Engineer: What is the target, and where does the binder sit on it?

Analyst: It is a hotdog fold thioesterase from Actinomycetota, possibly one domain of a longer protein. Enzymes of this family typically cleave thioester bonds, such as those in acyl-CoA molecules. The site combines a helical stretch from Met47 to Val62, strand residues including Val16 to Val19, Thr70, Leu73 and Tyr122, and loops around Pro14 and Pro64. Much of it is hydrophobic, with Trp55 prominent, but Asp51 adds a negative charge.

Engineer: Here are the starting sequences, numbered sequentially along each chain. The binder is a nanobody.
Target: MQEILSSSFGEGVPIVDEVTSDGVTVRYLVNERNARPGGTLSGPTMMMLADTAAWVAIMSRVGPELLAVTTSLTINFLRKPSISDLVAEATLDKLGRKLGVVSVRLYSSDTRDLVATSSVTYARPS
Starting binder: QVQLQESGGGLVQAGGSLRLSCAASGSSYTFLLMGWYRQAPGKQRELVAAIFINGIAHYANSVKGRFTISRDNAANTVYLQMNSLKPEDTAVYYCNVHQRVGFGGSENYWGQGTQVTVSS

The predicted pose of the binder on its target:
Amino acid sequence: MQEILSSSFGEGVPIVDEVTSDGVTVRYLVNERNARPGGTLSGPTMMMLADTAAWVAIMSRVGPELLAVTTSLTINFLRKPSISDLVAEATLDKLGRKLGVVSVRLYSSDTRDLVATSSVTYARPS
Amino acid sequence: QVQLQESGGGLVQAGGSLRLSCAASGSSYTFLLMGWYRQAPGKQRELVAAIFINGIAHYANSVKGRFTISRDNAANTVYLQMNSLKPEDTAVYYCNVHQRVGFGGSENYWGQGTQVTVSS
Repeated sequence: MQEILSSSFGEGVPIVDEVTSDGVTVRYLVNERNARPGGTLSGPTMMMLADTAAWVAIMSRVGPELLAVTTSLTINFLRKPSISDLVAEATLDKLGRKLGVVSVRLYSSDTRDLVATSSVTYARPS
Repeated sequence: QVQLQESGGGLVQAGGSLRLSCAASGSSYTFLLMGWYRQAPGKQRELVAAIFINGIAHYANSVKGRFTISRDNAANTVYLQMNSLKPEDTAVYYCNVHQRVGFGGSENYWGQGTQVTVSS
């Protein structure tokens, strides 16, 4: 029962904290019930959050473009994240007719450490 | 499996109102984006309105000021309040939810549609 409730709370569900004309802040909830040593705050999780933050940054400006796809994502892992919420701050660098380019900085919420940086490019449908 | 059930369609006279609802089941999480699309006979499906998990909404120009989209995140339900209906609003209305999956992936789920008919 407890495990079911724990996996239902906050698991894999990012929260959009703020949307502005040039960026978004997205948070991935982590608590002691869903945190796991060596797994929960992995490289793939950080990539997924960066990709999601970039998607929100673009779609909040242009509305839903269901056929838009990520064409590249580059990420630098700088520090091991702490067991705390992971915060992605996305800045919309370019919004062209065919491409959206977003810079993302990832932080551990409790330490404020910059744990990763990313550049994400989306292809927009013509 | 995610399943979407639309309700609230029907026949209404021009100038009238309808409220559409779409409940999503089969998922334990809240969707980043929910919305309504419509398709009239012989036309392509078009966006009507979409709403992000945080409440930011987008509308097609043809419905701005007349339609209002809202969502109840706890119930995984999206609503479309349609006021000042016109005959050109006649269409099948489809619910859509959008989910990001893995890296770079997305899944879109569609309802079966509900008919809205606006008589002059």

Analyst: Structures and binding effects alike are computed, not measured; they are plausible, but only predictions. In the starting model, binder Arg100 in CDR3 forms a salt bridge with target Asp51. Binder Leu32, Leu33 and Phe52 lie against target Trp55, and the His58 side chain hydrogen-bonds to the backbone of target Ser60.

Engineer: The first step changes CDR1, with Thr30 to Val and Leu32 to Phe. Should this pair be avoided?

Analyst: Yes, predicted binding drops, so the baseline stays. Leu32 starts against target Trp55. Phe32 reaches Pro14, Val16, Thr52 and Val56 as well, but Val30 loses a slight touch on Val13. The binder also shifts: Tyr29 leaves Val13, Tyr37 leaves Leu66 and Phe52 leaves Trp55. The larger Phe probably gains its contacts at its neighbors' expense.

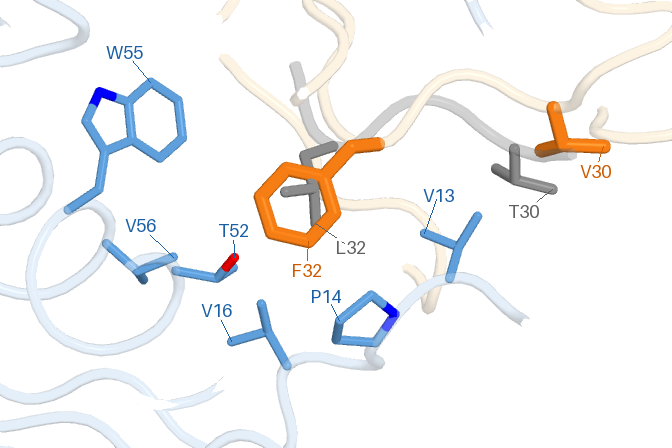
Leu32 to Phe and Thr30 to Val, with the old side chains in gray, the new ones in orange and target residues including Val13, Val16 and Trp55 in blue. Throughout, dashed lines are the polar contacts of just the one model drawn; the text follows the consensus of the predictions, so the two can differ.

Engineer: Now Ser28 to Arg in CDR1, Phe52 to Thr in CDR2 and Phe103 to Trp in CDR3. Do these mutations weaken the interaction between the binder and the target?

Analyst: Yes, the model weakens it greatly, and the baseline is kept. Phe52 had covered target Trp55, Met59 and Ser60, while Phe103 touched Met47, Asp51 and Leu73. The variant's placement is too uncertain for its new contacts to be read. Thr52 is smaller and more polar than Phe, so it probably suits that surface poorly, though the three effects can't be separated.

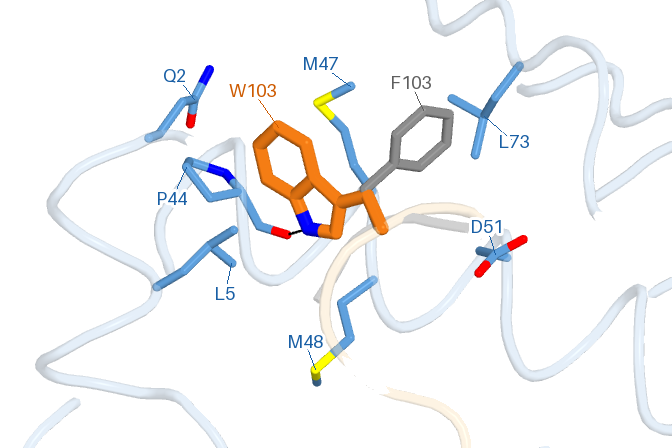
Phe103 to Trp, shown near target residues Met47, Asp51 and Leu73.

Engineer: True or false: the variant with Phe52 to Asn, Gly102 to Ser and Phe103 to Leu binds the target less tightly than the baseline does?

Analyst: True, it is predicted to bind far less tightly, and the baseline doesn't change. Position 52 again gives up an aromatic side chain that lay over target Trp55, Met59 and Ser60. Gly102 only grazed Met48. The model can't place this variant reliably either. Polar Asn52 is a plausible contributor, but Ser102 and Leu103 can't be cleared.

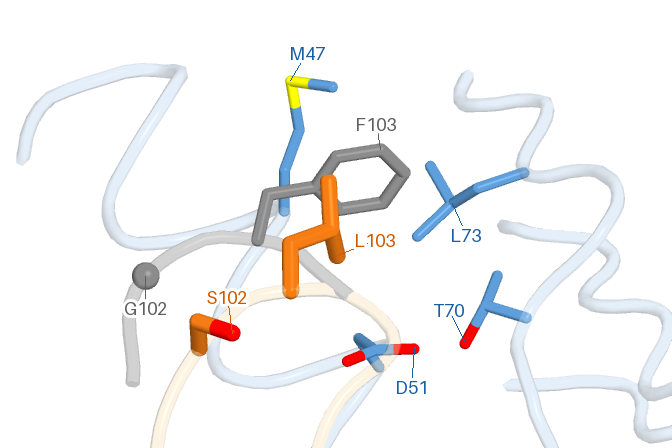
Phe103 to Leu and Gly102 to Ser, shown with target residues Met47, Asp51, Thr70 and Leu73.

Engineer: Next, both in CDR3, Arg100 to Trp and Phe103 to Tyr. Should they be avoided?

Analyst: Yes, computed binding falls sharply, and the baseline stands. Arg100 had paired its charge with target Asp51, hydrogen-bonded to Tyr122 and rested on Trp55. Trp100 has no positive charge, so it can't keep the salt bridge, which is the likeliest source of the loss. Tyr103 may contribute too, and the variant's own contacts are unresolved.

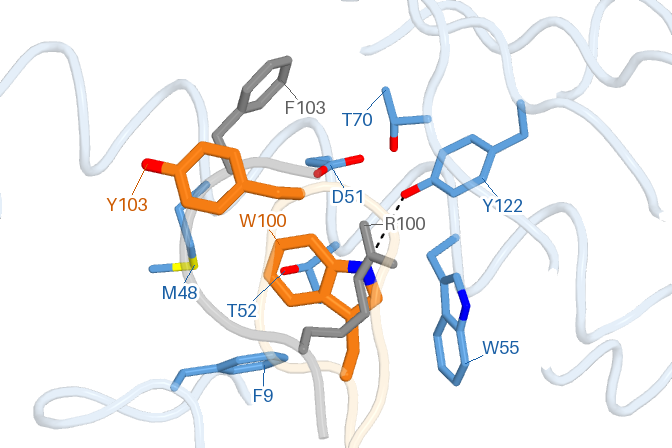
Arg100 to Trp and Phe103 to Tyr, shown with target residues Asp51, Trp55, Thr70 and Tyr122.

Engineer: This step combines Leu32 to Trp in CDR1 with His98 to Arg and Asn108 to Trp in CDR3. Does it weaken the interaction?

Analyst: Yes, by a large predicted margin, so the baseline remains. Leu32 and His98 both sat against target Trp55, and Asn108 against Leu66. All three replacements are larger, and together they may be more than the site can accommodate. With no trustworthy placement for the variant, that remains a guess.

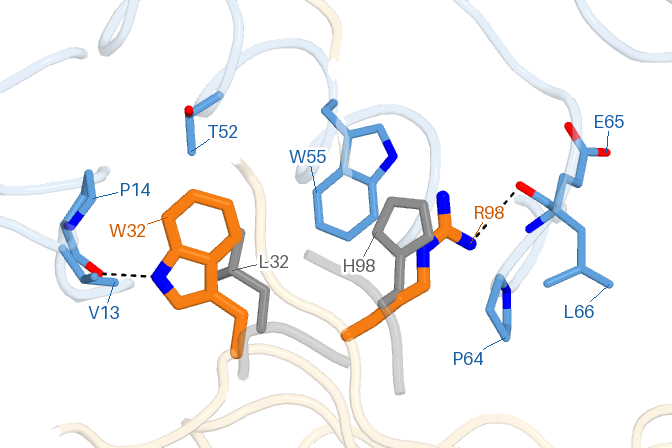
Leu32 to Trp and His98 to Arg, shown with target residues including Pro14, Trp55 and Leu66.

Engineer: True or false: with Leu33 to Val in CDR1 and Phe103 to Asp in CDR3, the variant binds less tightly than the baseline does?

Analyst: False; predicted binding is roughly equal, and the baseline is retained. Val33 keeps its contact with target Trp55 but loses Pro64. Asp103 gives up Phe103's contacts with Met47, Asp51 and Leu73 and makes no lasting ones of its own. Phe103's contacts may therefore matter less than their number suggests, unless Val33 is compensating.

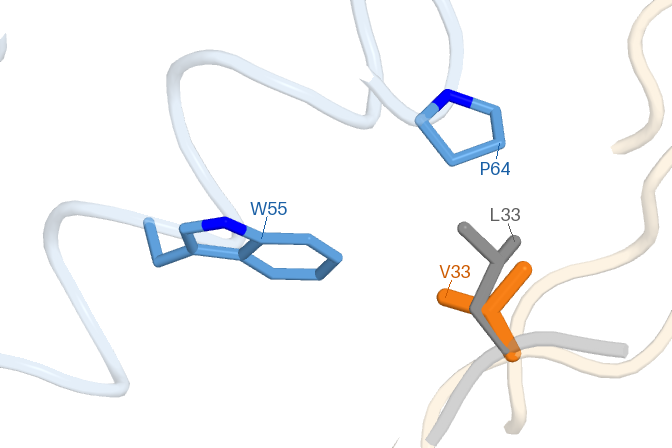
Leu33 to Val, shown beside target residues Trp55 and Pro64.

Engineer: Consider Phe52 to Asn in CDR2, with Gly104 to His and Asn108 to Ile in CDR3. Should this set be avoided?

Analyst: Yes, binding is expected to drop a great deal, and the baseline holds. Phe52 covered target Trp55, Met59 and Ser60, Gly104's backbone hydrogen-bonded to Asp51, and Asn108 touched Leu66. The new arrangement can't be modelled with confidence. Asn52 is again a polar side chain facing a largely hydrophobic area, which may explain part of the loss.

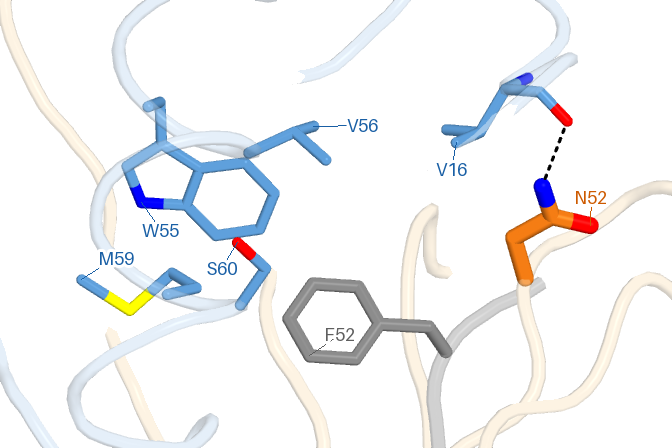
Phe52 to Asn, shown with target residues Val16, Trp55, Val56, Met59 and Ser60.

Engineer: Do Leu32 to Pro in CDR1 and Arg100 to Phe in CDR3 weaken the interaction?

Analyst: Yes, the computed interaction is plainly weaker, and the baseline isn't replaced. Leu32 had touched target Trp55, and Arg100 had held Asp51 and Tyr122. Phe100 is uncharged, so the salt bridge to Asp51 must go, a likely cost. Pro32 could add to it, but the variant's position is too unsure to tell.

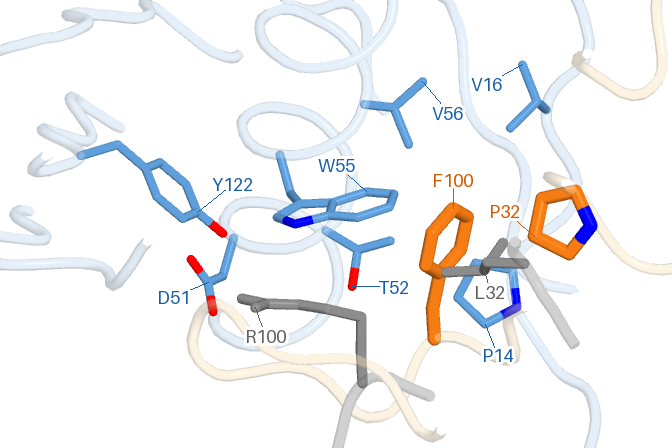
Arg100 to Phe and Leu32 to Pro, shown with target residues including Asp51, Trp55 and Tyr122.

Engineer: Three acids now: Leu33 to Glu in CDR1, His58 to Asp in CDR2 and Phe103 to Glu in CDR3. True or false: this variant binds less tightly than the baseline does?

Analyst: True, far less tightly by prediction, so the baseline survives. Leu33 lay against target Trp55 and Pro64, and the His58 side chain hydrogen-bonded to Ser60's backbone. No dependable contacts emerge for the acids. Glu33 puts a charge where a hydrophobic side chain had been, a probable penalty, though the step doesn't isolate it.

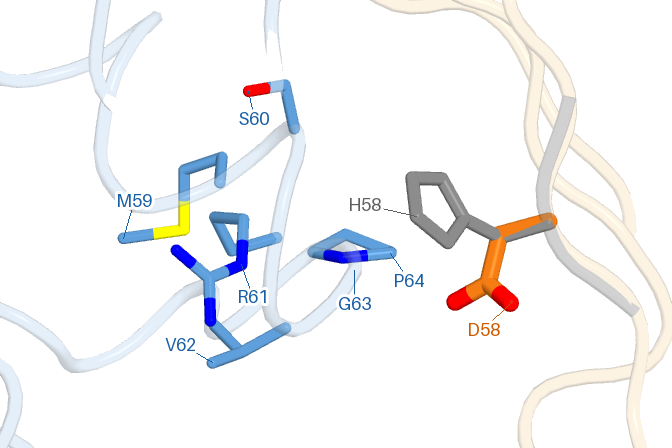
His58 to Asp, with the variant laid onto the earlier design's pose near target residues Met59, Ser60, Gly63 and Pro64.

Engineer: At two of those positions, try His58 to Ile and Phe103 to Ile. Should they be avoided?

Analyst: Not necessarily; the pair is predicted to be neutral, and the baseline stays. Ile58 still touches target Ser60 but loses the hydrogen bond and Gly63. Ile103 keeps Met47 and Asp51 and swaps Leu73 for Met48. The binder shifts: Phe52 leaves Trp55 for Val16 and Val56, Ile53 gains Val13, and Tyr29 and Tyr37 lose their contacts with Val13 and Leu66. These gains and losses may roughly cancel.

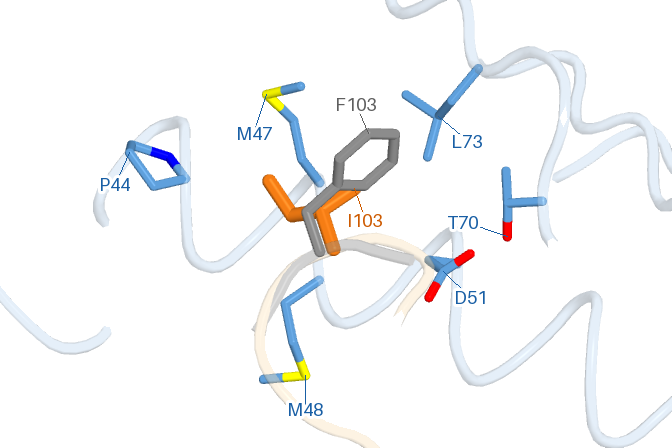
Phe103 to Ile, shown with target residues Met47, Met48, Asp51 and Leu73.

Engineer: In CDR2, Phe52 to Leu and Asn54 to Leu. Do they weaken the interaction?

Analyst: No, the predicted interaction tightens, and this variant becomes the new baseline. Leu52 keeps target Ser60 but loses Trp55 and Met59. Leu54 stays on Val16 and adds Glu18, while Arg100 gains a hydrogen bond to Thr70. Hydrophobic Leu54 probably suits Val16 better than polar Asn did, although the benefit belongs to the pair.

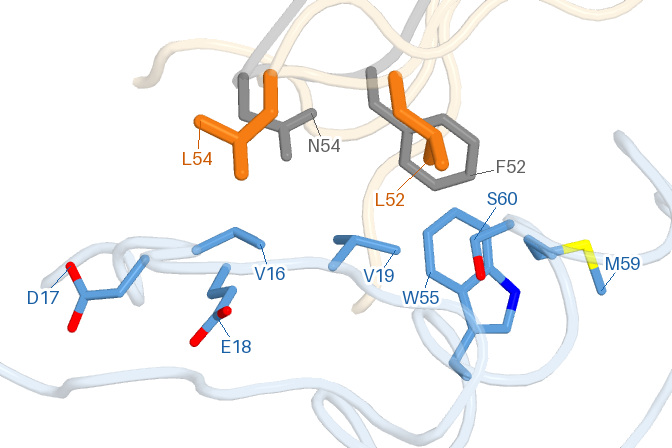
Phe52 to Leu and Asn54 to Leu, shown with target residues including Val16, Glu18, Trp55 and Ser60.

Engineer: On that baseline, Ile53 to Val in CDR2, with His98 to Gln and Gln99 to Asn in CDR3. True or false: the variant binds less tightly than the baseline does?

Analyst: False; it is predicted to bind more tightly, and it takes over as the baseline. Val53 keeps target Val16. Gln98 keeps Trp55 but drops Leu66, and residue 99 trades a faint touch on Val13 for one on Trp55. Arg100 gains Thr52 but loses its hydrogen bond to Tyr122. These mixed changes don't clearly explain the gain.

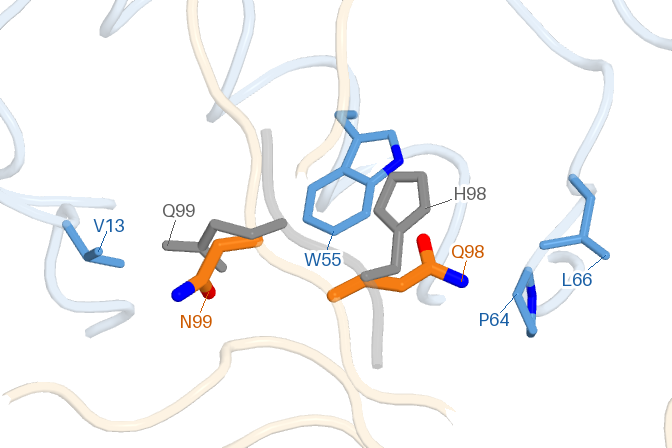
His98 to Gln and Gln99 to Asn, shown with target residues Val13, Trp55, Pro64 and Leu66.

Engineer: Now Ser28 to Thr in CDR1, His58 to Tyr in CDR2 and Asn99 to Leu in CDR3. Should these be avoided?

Analyst: Yes, predicted binding drops heavily, and the baseline is unchanged. Yet Tyr58's side chain keeps the hydrogen bonds to the backbone of target Met59 and Ser60, exchanging Arg61 and Val62 for Ser60 and Pro64. Gly104 even gains a backbone-to-backbone hydrogen bond with Thr70. Thr28 and Leu99 lose only marginal touches. The contacts don't account for so large a loss.

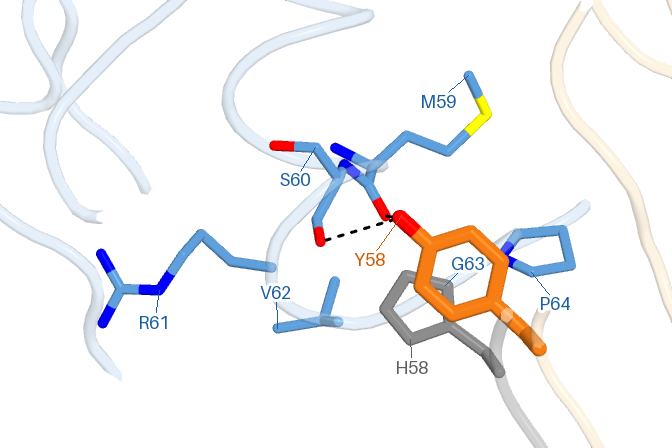
His58 to Tyr, shown with target residues Met59, Ser60, Arg61, Val62, Gly63 and Pro64.

Engineer: Does combining Leu33 to Ile in CDR1 with Leu54 to Gly in CDR2 weaken the interaction?

Analyst: Yes, the model has it weaken, and the baseline stays put. Ile33 retains target Trp55, Met59 and Pro64. Leu54 had covered Val16 and Glu18, whereas Gly54 only brushes Val16. Tyr29 also leaves Val13, and Gln98 leaves Trp55. Losing the side chain at 54 is the likelier problem, but Ile33 isn't tested alone.

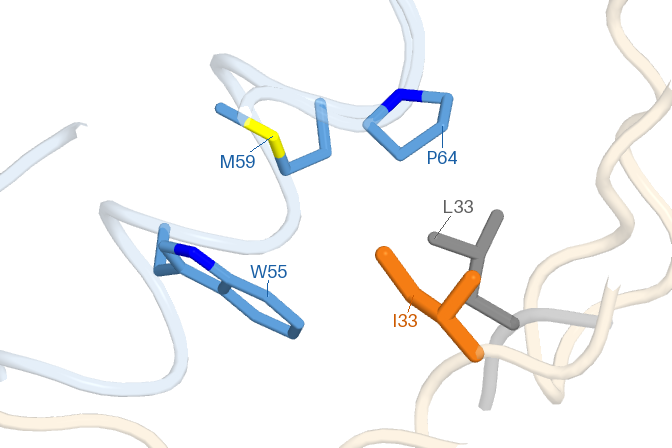
Leu33 to Ile, shown with target residues Trp55, Met59 and Pro64.

Engineer: True or false: with Leu32 to Ile in CDR1 and Phe103 to Val in CDR3, the variant binds less tightly than the baseline does?

Analyst: False; tighter binding is predicted, and this becomes the baseline. Ile32 keeps target Trp55 and adds Val16. Val103 rests on Met47, where Phe103 had only lightly touched Asp51. Arg100 now also hydrogen-bonds to Tyr122 and lies against it. Ile32 may gain hydrophobic contact without the bulk of Phe or Trp, but the two mutations share the credit.

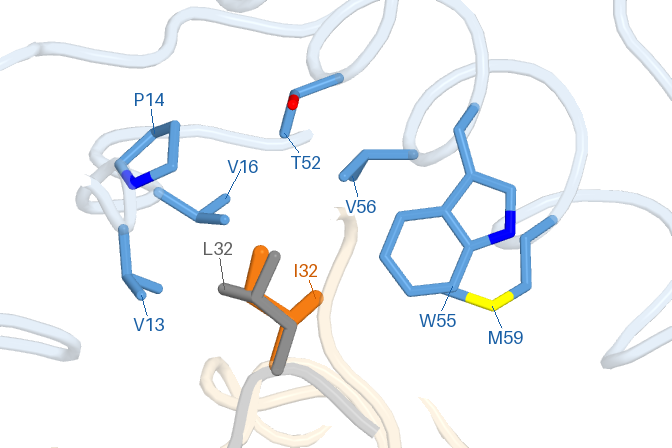
Leu32 to Ile, shown with target residues including Val16, Trp55, Val56 and Met59.

Engineer: Next, Ser28 to Ala in CDR1 and Asn108 to Phe in CDR3. Should they be avoided?

Analyst: Not necessarily; the prediction is neutral, so the baseline doesn't move. Ala28 loses a faint touch on target Glu11, while Phe108 sits more firmly on Leu66 than Asn108 did. That extra hydrophobic contact appears to add little, or to be offset elsewhere.

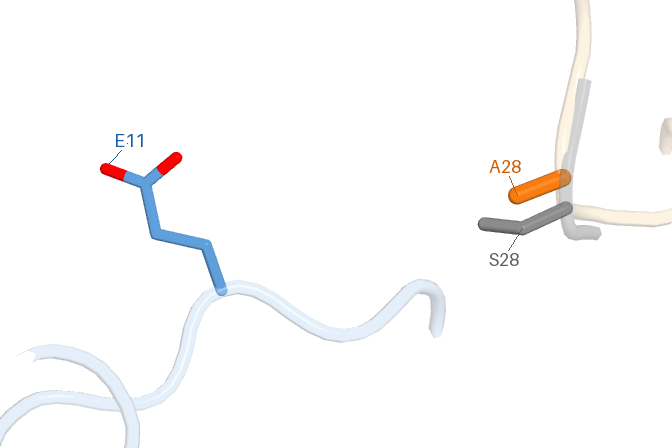
Ser28 to Ala, shown beside target residue Glu11.

Engineer: Do Leu52 to His in CDR2 and Arg100 to Val in CDR3 weaken the interaction?

Analyst: Yes, very strongly by prediction, and the baseline is kept. Arg100 had bridged to target Asp51 and hydrogen-bonded to Thr70 and Tyr122. Val100 touches Asp51 and Leu73 but can't form a salt bridge. His52 moves from Met59 and Ser60 to Trp55 and Leu66, and the whole binder sits differently. Losing Arg100's charge probably matters, though His52 may too.

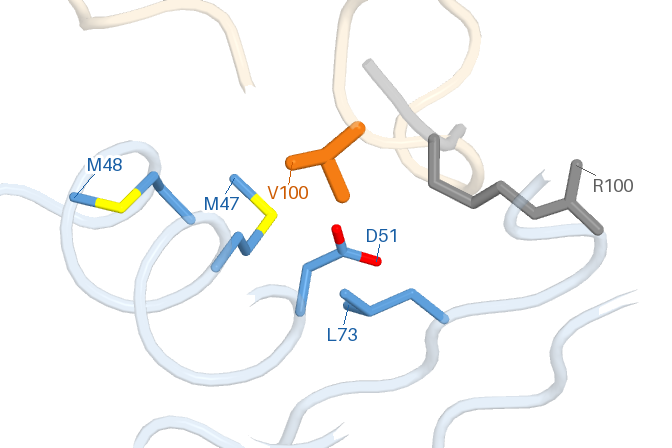
Arg100 to Val, with the old binder laid onto the new pose near target residues Met47, Met48, Asp51 and Leu73.

Engineer: True or false: with Leu33 to Val in CDR1 and Leu54 to Arg in CDR2, the variant binds less tightly than the baseline does?

Analyst: False; binding is predicted to be roughly equal, and the baseline stands. Val33 keeps target Trp55, Met59 and Pro64. Arg54 stays on Val16 and Asp17, swaps Glu18 for Val19, and its side chain hydrogen-bonds to Asp17's backbone. That polar contact may make up for the hydrophobic Leu that is lost.

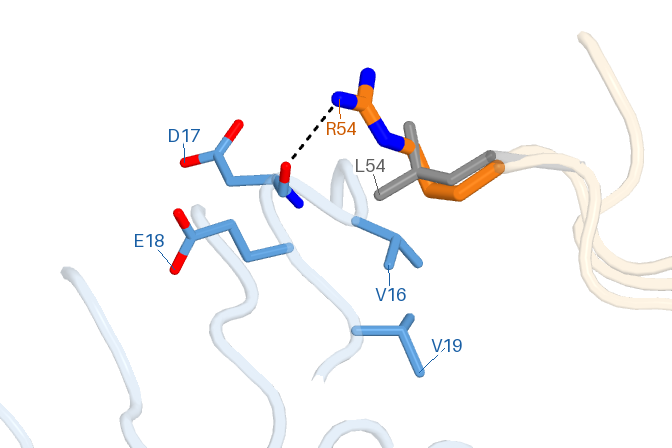
Leu54 to Arg, shown with target residues Val16, Asp17, Glu18 and Val19.

Engineer: Which design is the overall best?

Analyst: The one carrying Leu32 to Ile, Phe52 to Leu, Ile53 to Val, Asn54 to Leu, His98 to Gln, Gln99 to Asn and Phe103 to Val. It is predicted to bind far better than the start, with a confidently modelled interface, though whether it really binds is unknown.
Final binder: QVQLQESGGGLVQAGGSLRLSCAASGSSYTFILMGWYRQAPGKQRELVAAILVLGIAHYANSVKGRFTISRDNAANTVYLQMNSLKPEDTAVYYCNVQNRVGVGGSENYWGQGTQVTVSS

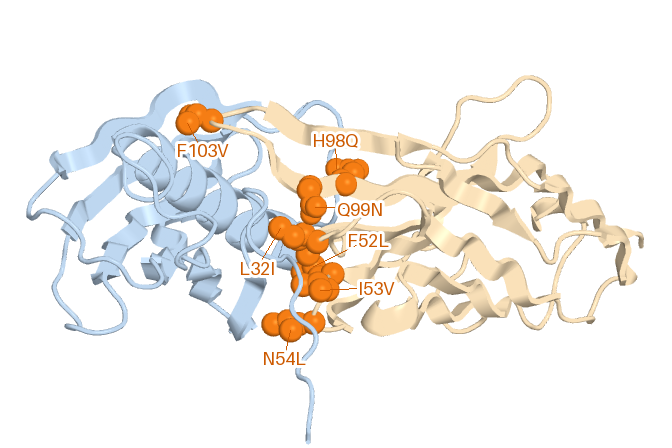
The whole final complex, with the target in pale blue, the binder in pale orange and the side chains that differ from the start as orange spheres.

Engineer: So what does this target want from a binder?

Analyst: The predictions most consistently favor Arg at 100, facing target Asp51, Thr70 and Tyr122. Trp, Phe and Val there all accompany losses, and none can replace its charge.

At 52, they favor a hydrophobic side chain near Met59 and Ser60: Leu belongs to an improving pair, while Thr, Asn and His appear only in much weaker variants. At 54, Leu suits the Val16 to Glu18 strand and Arg seems tolerated, but Gly is best avoided.

Around Trp55, position 32 favors compact, branched Ile over Phe, Trp or Pro. Position 33 tolerates Val, whereas Glu looks risky and Ile is unresolved. Gln98 fits the best design, while Arg98 appears only in a much weaker one.

Position 58 is less clear. His is the safe choice and Ile seems tolerated, but Asp and Tyr come with large losses. Position 103 is also ambiguous: Val is in the best design, and Asp and Ile are neutral in their pairs, but Trp, Leu, Tyr and Glu occur only in failing combinations. Nearly every one of these lessons comes from mutations made together, so each is a preference to test, not a rule.